The target is an excisionase-family DNA binding domain protein from Coriobacteriia.

Target sequence: MSSVIEDLAALPRFLTVKETCAFLGVSASTVKRFVKSGDLRQWTPERGHRKITRDSVARLVGVDPACIPNRRKSTE

Starting nanobody, numbered sequentially rather than by an antibody scheme: QLQLVESGGGLVQAGGSLRLSCTASGSTSRMGWFRQGPGKEREFVAVISWSSGATYYVDSVKGRFTISRDNAKNTLYLQMNSLKSEDTAVYYCAATLEPNTNFDYWGKGTRVTVSS

Predicted complex (target, then binder):
């Protein structure tokens, strides 16, 4: 089992703040601090709430995003 | 070129404590601790953002390990309490020079052995 890589692969490519908090086990305040420092990357659509990129979550925990498998596209 | 030097590893009985140190030769953006146990792949332990002080820990060490820093000494610490045999590993200090980049700088590691 082992694999934070498997857990990352199960996440959407763009996470809500709530999803980020749930995955990392931290508060929204902590997520905002990581965004302010640049260690998590946000994207804000024209409408809707900010999203956190999965790639930045991976890098935060020492996983190269290129190593996350693309087993299939979960958006469908 | 950034250099990272770990120290503080050793032999300790289960339930005991150790503090690891890592001195960086220059400024960093994010630093963290990783570990590799016998026959296992290297795994993430903890990270701290140098500018914001924000921290994150793998679930297996939450409440037992504390990552911290001393900016004046360019030194990263890992206080390890309530040690268990499964914490036995070589512990590596790692760093980035810029936010949101892969960890590209690594120390040579310091060995921690937890005996029961």
């Amino acid at each position: 089992m082992s694999s934070v890589i498997e857990d990352l692969a199960a996440l959407p490519r763009f996470l809500t703040v709530k999803e980020t908090c749930a995955f990392l086990g931290v508060s929204a305040s902590t997520v905002k601090r990581f965004v302010k420092s640049g260690d998590l990357r946000q994207w804000t659509p024209e409408r809707g709430h900010r999203k956190i990129t999965r790639d930045s979550v991976a890098r935060l925990v020492g996983v190269d995003p290129a190593c996350i498998p693309n087993r299939r596209k979960s958006t469908e | 070129q950034l250099q990272l030097v770990e120290s503080g590893g050793g032999l300790v009985q289960a339930g005991g404590s150790l503090r690891l140190s890592c001195t960086a030769s220059g400024s960093t953006s994010r630093m963290g601790w990783f570990r590799q146990g016998p026959g296992k792949e290297r795994e993430f332990v903890a990270v701290i953002s140098w500018s914001s002080g924000a921290t994150y820990y793998v679930d297996s060490v939450k409440g037992r390990f504390t990552i911290s820093r001393d900016n004046a000494k360019n030194t990263l610490y890992l206080q390890m309490n309530s040690l268990k045999s499964e914490d036995t590993a070589v512990y590596y200090c790692a760093a980035t020079l810029e936010p949101n980049t892969n960890f590209d700088y690594w120390g040579k590691g310091t060995r921690v052995t937890v005996s029961s």

All structures and effects on binding described here are computed predictions, not laboratory measurements.

The first mutant, N100Y, is predicted to leave the stability of the complex about unchanged. Binder N100 lies against target R41 and S56 and hydrogen-bonds to R59. Tyrosine keeps R41 but trades the others for packing and a backbone hydrogen bond with target G38. Two contacts elsewhere lapse, and the starting design remains the running best.

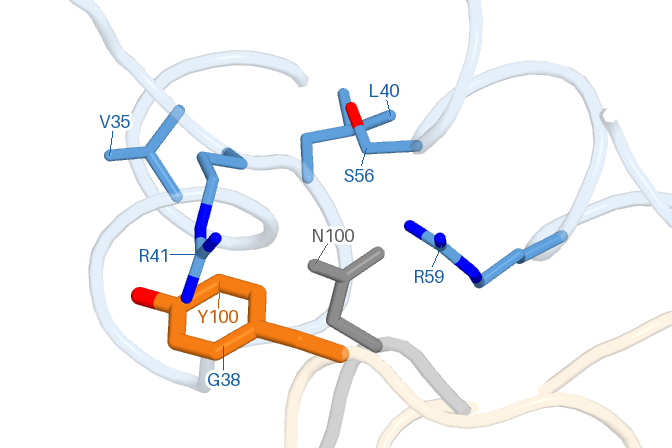
N100Y near target G38, R41, S56 and R59, with the old side chain gray, the new one orange and target residues blue. Each close-up shows one of several predicted models, with close polar atoms joined by dashes; the discussion ignores those that don't recur across predictions.

Together, W50T and A54G are predicted to destabilize the complex. Neither residue at binder position 50 steadily touches the target, so the likelier cause is losing the alanine methyl that rests on target F34. Binder Y56 also leaves that ring, and binder S52 loses its backbone hydrogen bond to target R33.

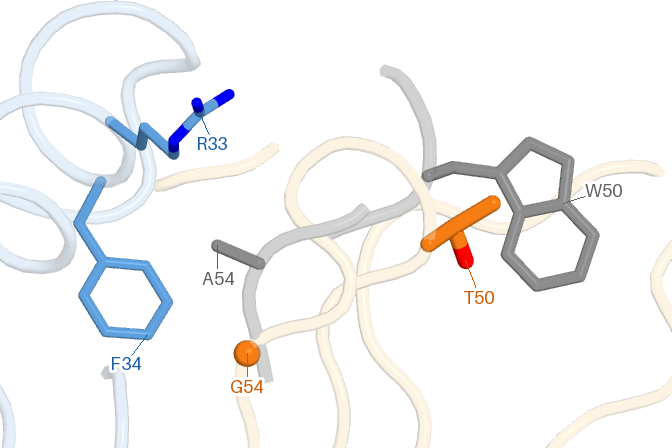
A54G and W50T, with target R33 and F34.

G53Q makes no appreciable difference to predicted stability and is not kept. Glycine and glutamine alike only graze target R33, so the added side chain seems to have little to do.

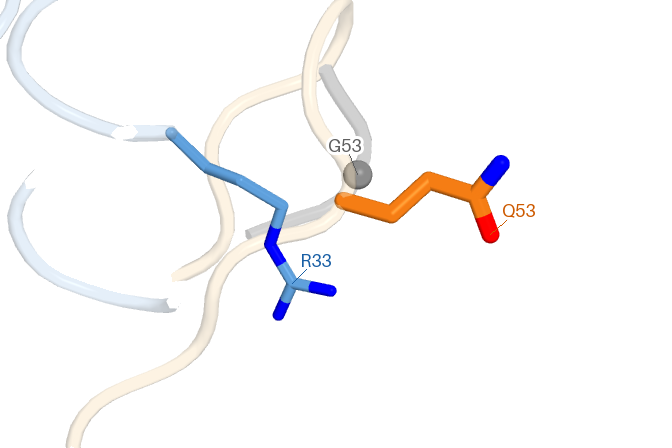
G53Q beside target R33.

Combining R30V, A54W and T101E is predicted to destabilize the complex severely. The edits remove a salt bridge to target D39, put a bulky ring where alanine meets target F34, and add an acid near target R59. The mutant cannot be placed reliably, leaving the culprit unclear.

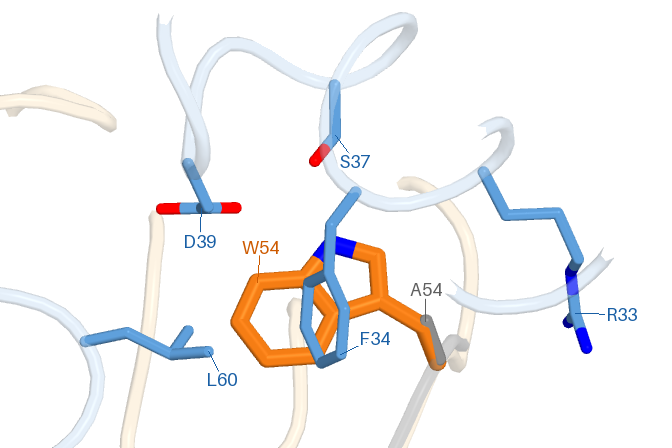
A54W laid onto the earlier design's pose, near target R33, F34 and S37.

The mutant with T28A, A54Y and N102S has a less stable predicted complex. Tyrosine reaches target L24, V26, F34 and L60, but the pose shifts and binder R30 loses its salt bridge. Binder S102 gives up the hydrogen bond to target D64, while position 28 stays out of steady contact. The extra packing apparently cannot cover these losses.

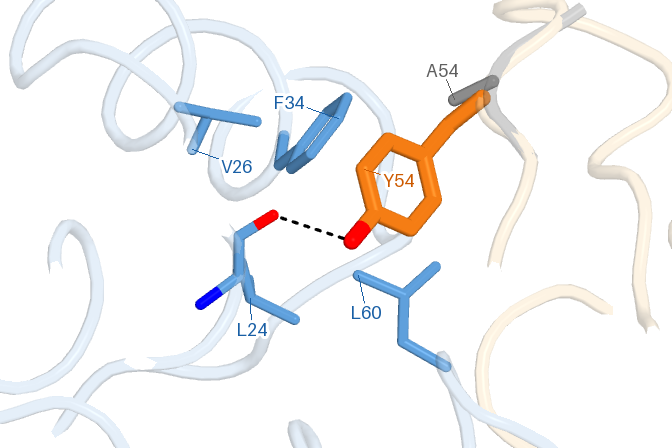
A54Y among target L24, V26, F34 and L60, with the old binder laid onto the new pose.

S29L, S52T and N100Y are jointly predicted to stabilize the complex. Threonine, one methyl larger than serine, packs against target R33 and S37 in place of a backbone hydrogen bond. Tyrosine again pairs with target G38, and leucine merely brushes target residues 37 to 39. Since N100Y alone is neutral, the gain probably needs at least one of its companions. All three enter the running best.

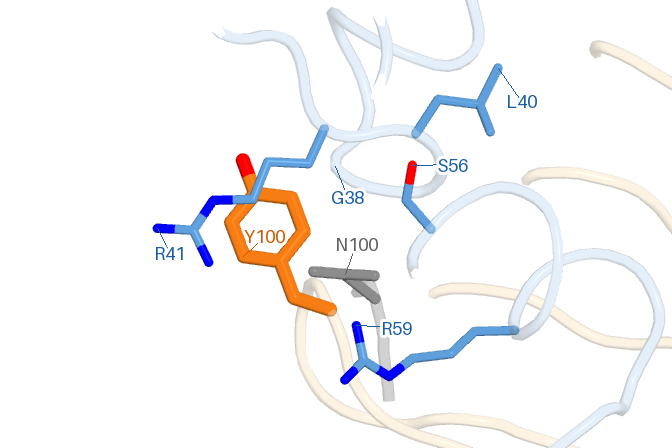
N100Y with target G38, R41, S56 and R59.

On its own, A54M is predicted to destabilize the complex greatly. Alanine now fits against target R33 and F34, and with methionine no dependable pose emerges. This suggests little room for a long side chain here.

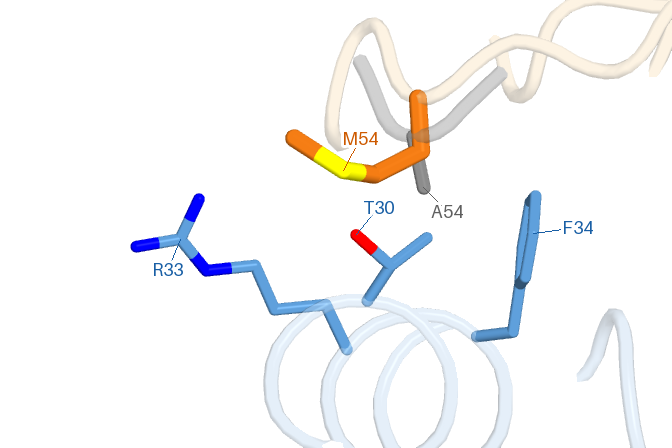
A54M near target T30, R33 and F34.

Pairing T52S with N102D lowers the predicted stability of the complex. Serine holds on to target R33 but no longer packs against S37. Aspartate gains a salt bridge to target R59, yet sits close to target D64, the asparagine's hydrogen-bond partner, and repulsion between the acids may outweigh that gain.

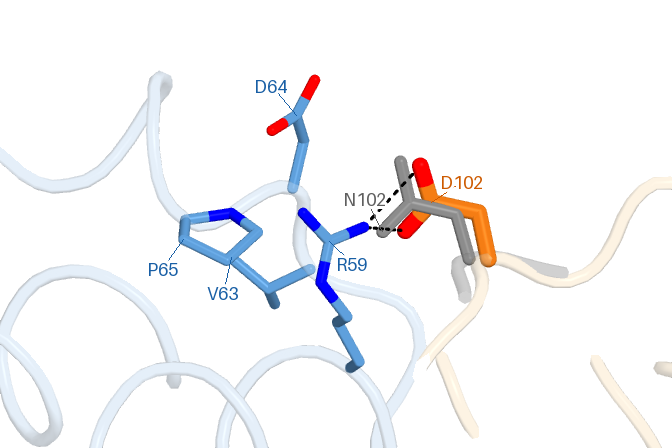
N102D beside target R59 and D64.

Next come V47M, A54Y and T55W, which are predicted to destabilize the complex. Methionine meets target L60 just as valine does, and tryptophan finds no lasting partner. Tyrosine spreads over target V26, F34 and L60, perhaps displacing its neighbours: binder S49 and Y56 both lose target F34, and S49 also loses its hydrogen bond to target S37.

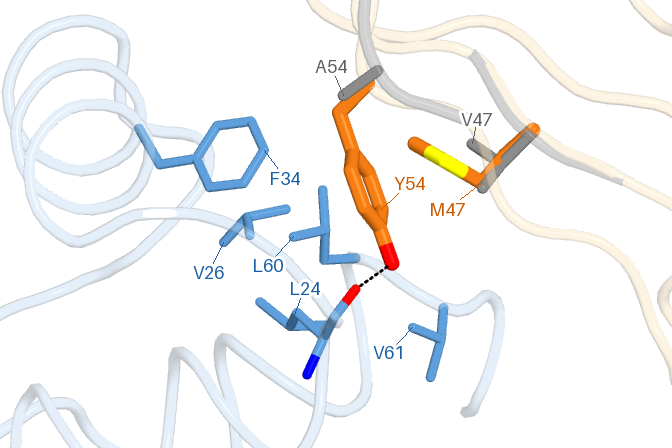
A54Y and V47M near target V26, F34 and L60, with the old binder laid onto the new pose.

A large destabilization is predicted for R30A with T52L. Alanine cannot form the salt bridge to target D39, and leucine adds bulk where threonine fits against target R33 and S37. Either could matter, and there is no trustworthy pose to inspect.

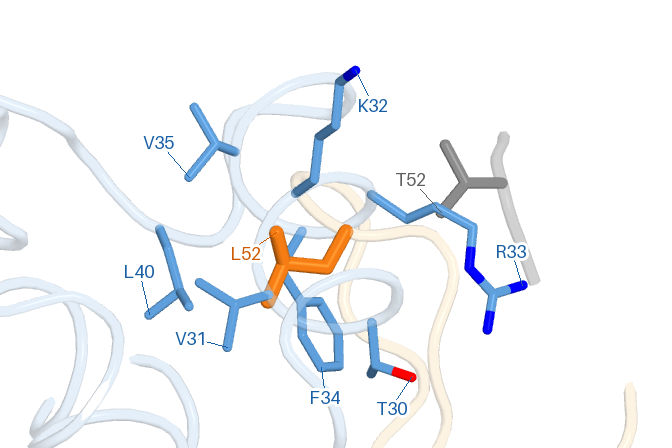
T52L laid onto the earlier design's pose, near target R33 and F34.

The single edit Y56M is predicted to stabilize the complex strongly. Tyrosine touches target L24, F34 and V61; methionine keeps these and adds V26 and L60. A flexible, nonpolar chain probably follows this hydrophobic patch better than a rigid ring with a hydroxyl. Binder K62 also gains a hydrogen bond to the backbone of target G25, and this mutant becomes the running best.

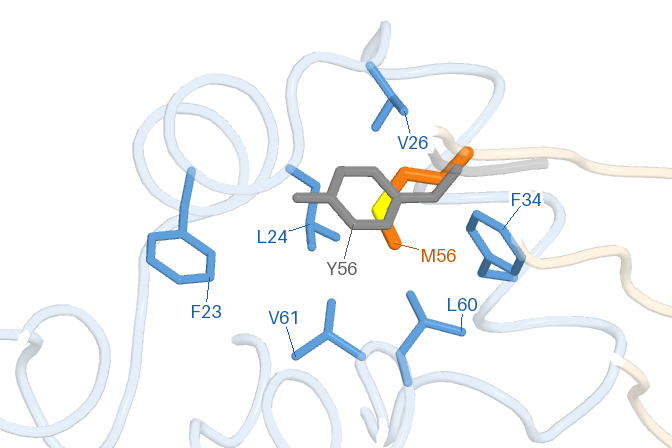
Y56M among target L24, V26, F34, L60 and V61.

With T52E and A54N, the modelled complex is much less stable. Glutamate exchanges target R33 for K36, without a salt bridge, while asparagine hydrogen-bonds to R33. Meanwhile binder S49 comes off target F34 and binder P99 off target G38. The new polar contacts seem a poor substitute for that close fit.

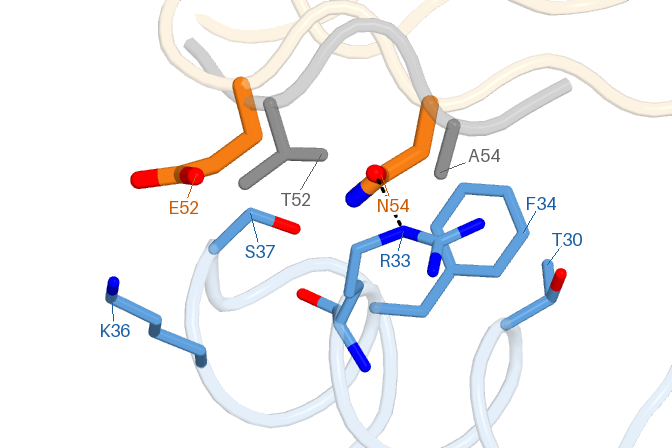
A54N and T52E with target R33, F34, K36 and S37.

V47F plus T52S is predicted to destabilize the complex sharply. Phenylalanine keeps target L60 and adds F34 and D39, while serine loses the packing on target S37. Crowding near D39 is possible, but the contacts do not explain so large a drop.

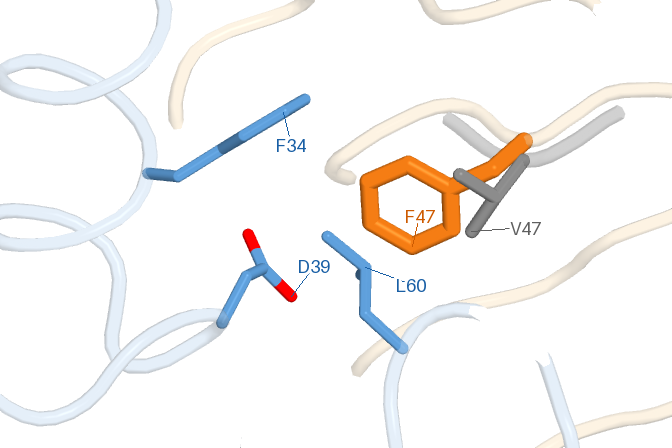
V47F beside target F34, D39 and L60.

For S49Y with Y100H, the prediction is a heavily destabilized complex. Binder S49 hydrogen-bonds to target S37 and D39 in a spot that may be too tight for tyrosine, and histidine replaces the ring lying on target G38 and R41. No convincing pose results, and the two effects cannot be separated.

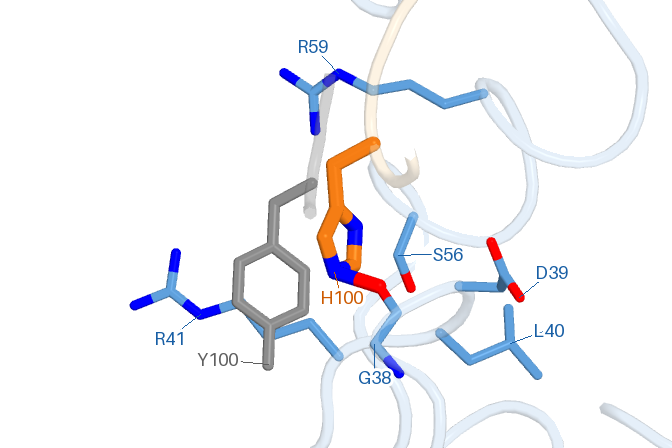
Y100H near target G38, R41 and R59.

R30G alone is predicted to destabilize the complex drastically. Glycine removes both the packing and the salt bridge with target D39, and the binder no longer settles into a reliable position. This isolates the arginine, and suggests that its loss also hurts the earlier mutants lacking it.

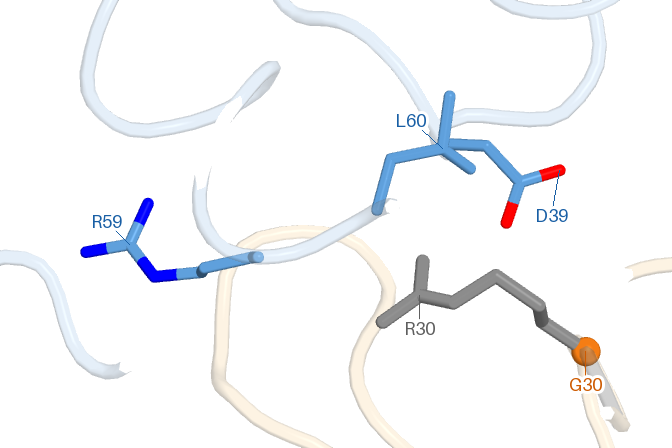
R30G laid onto the earlier design's pose, with target D39, R59 and L60.

The mutant carrying W50T and F103W is predicted to stabilize the complex. Phenylalanine simply rests on target G62, whereas tryptophan, with its ring NH, hydrogen-bonds to the backbone of target R59 and L60. Binder V47 also picks up target F34, and binder T52 packs against target R33. Position 50 still lacks a steady contact, so F103W is the likelier contributor, though it is not tested alone. Both edits join the running best.

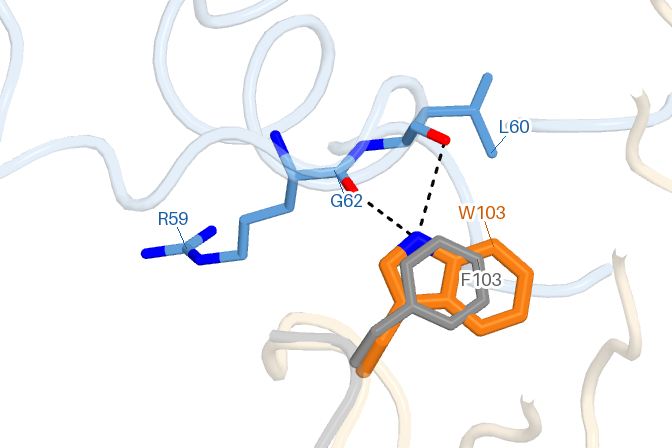
F103W beside target R59, L60 and G62.

Taken together, R30S, S51F and T52D are predicted to destabilize the complex substantially. Phenylalanine gains packing on target K36 and S37, and aspartate forms a salt bridge with target R33. Serine, however, offers target D39 only a hydrogen bond, and the new charge pair apparently cannot replace the old one.

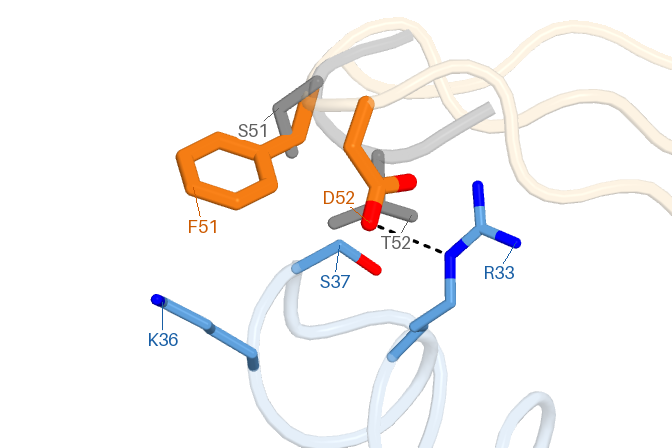
T52D and S51F with target R33, K36 and S37.

Predicted stability falls steeply with M56Y, Y100D and W103F. The two reversions give up packing on target F34 and L60 and hydrogen bonds to the backbone of target R59 and L60. Aspartate gains a salt bridge to target R41, but both it and binder P99 let go of target G38. Each loss may contribute.

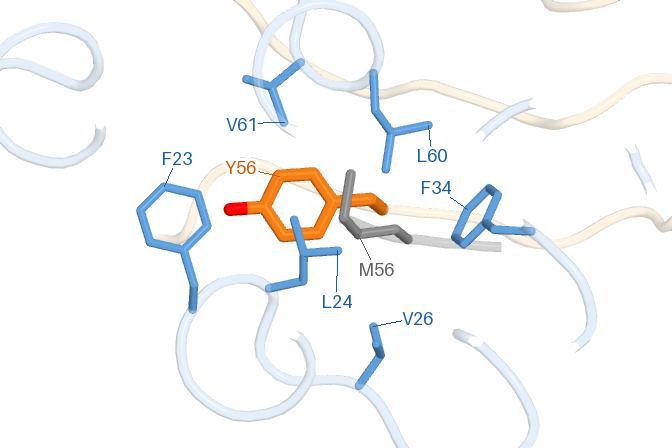
M56Y among target L24, V26, F34, L60 and V61.

R30Q with W103Q is predicted to destabilize the complex profoundly. Glutamine can hydrogen-bond, but it has neither arginine's charge for target D39 nor tryptophan's broad ring beside target R59 and L60. That may be why this mutant has no well-defined pose.

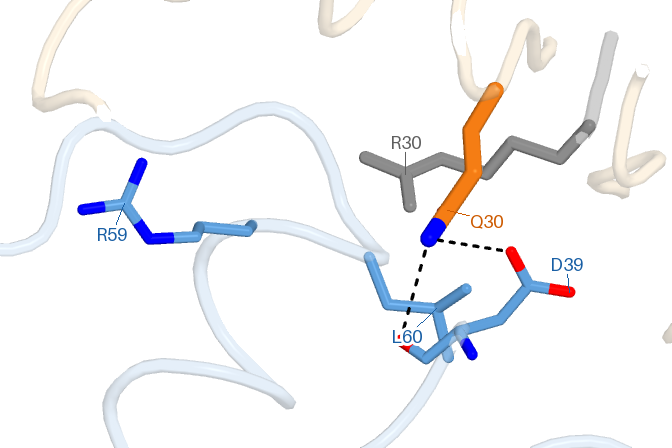
R30Q near target D39, R59 and L60.

The best design overall carries S29L, W50T, S52T, Y56M, N100Y and F103W, and is predicted to form a far more stable complex than the starting nanobody, with a confidently modelled interface.

Its sequence is: QLQLVESGGGLVQAGGSLRLSCTASGSTLRMGWFRQGPGKEREFVAVISTSTGATMYVDSVKGRFTISRDNAKNTLYLQMNSLKSEDTAVYYCAATLEPYTNWDYWGKGTRVTVSS

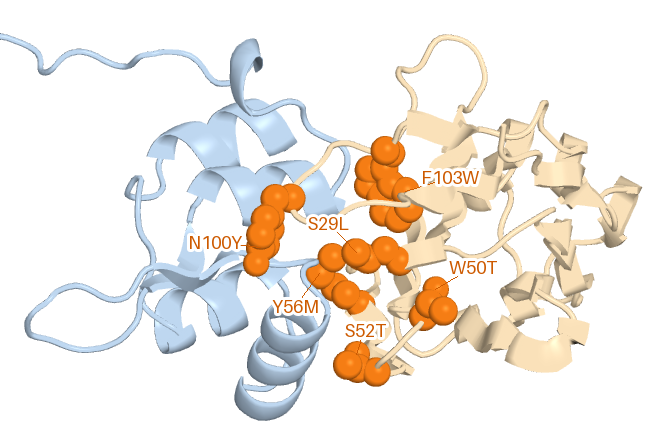
The whole final complex, with the target pale blue, the binder pale orange and side chains that differ from the start as orange spheres.

Against this target, the predictions favor arginine at binder position 30 to pair with target D39, and a flexible hydrophobic methionine at 56 for the patch of target L24, V26, F34 and L60. Around target R33, F34 and S37 they favor compact binder residues: valine at 47, a hydrogen-bonding serine at 49, threonine at 52 and alanine at 54. Binder Y100 and W103 complete the interface with hydrogen bonds to the target backbone. The preferences at 30, 54 and 56 are backed by single edits, while the others are inferred from combinations.

The predictions argue against replacing binder R30, enlarging positions 47, 49 or 54, or placing acids at 52, 100 or 102, even beside a target arginine. Extra contacts and new salt bridges appear to be of little use when they come at the cost of the D39 charge pair or the close packing around target F34.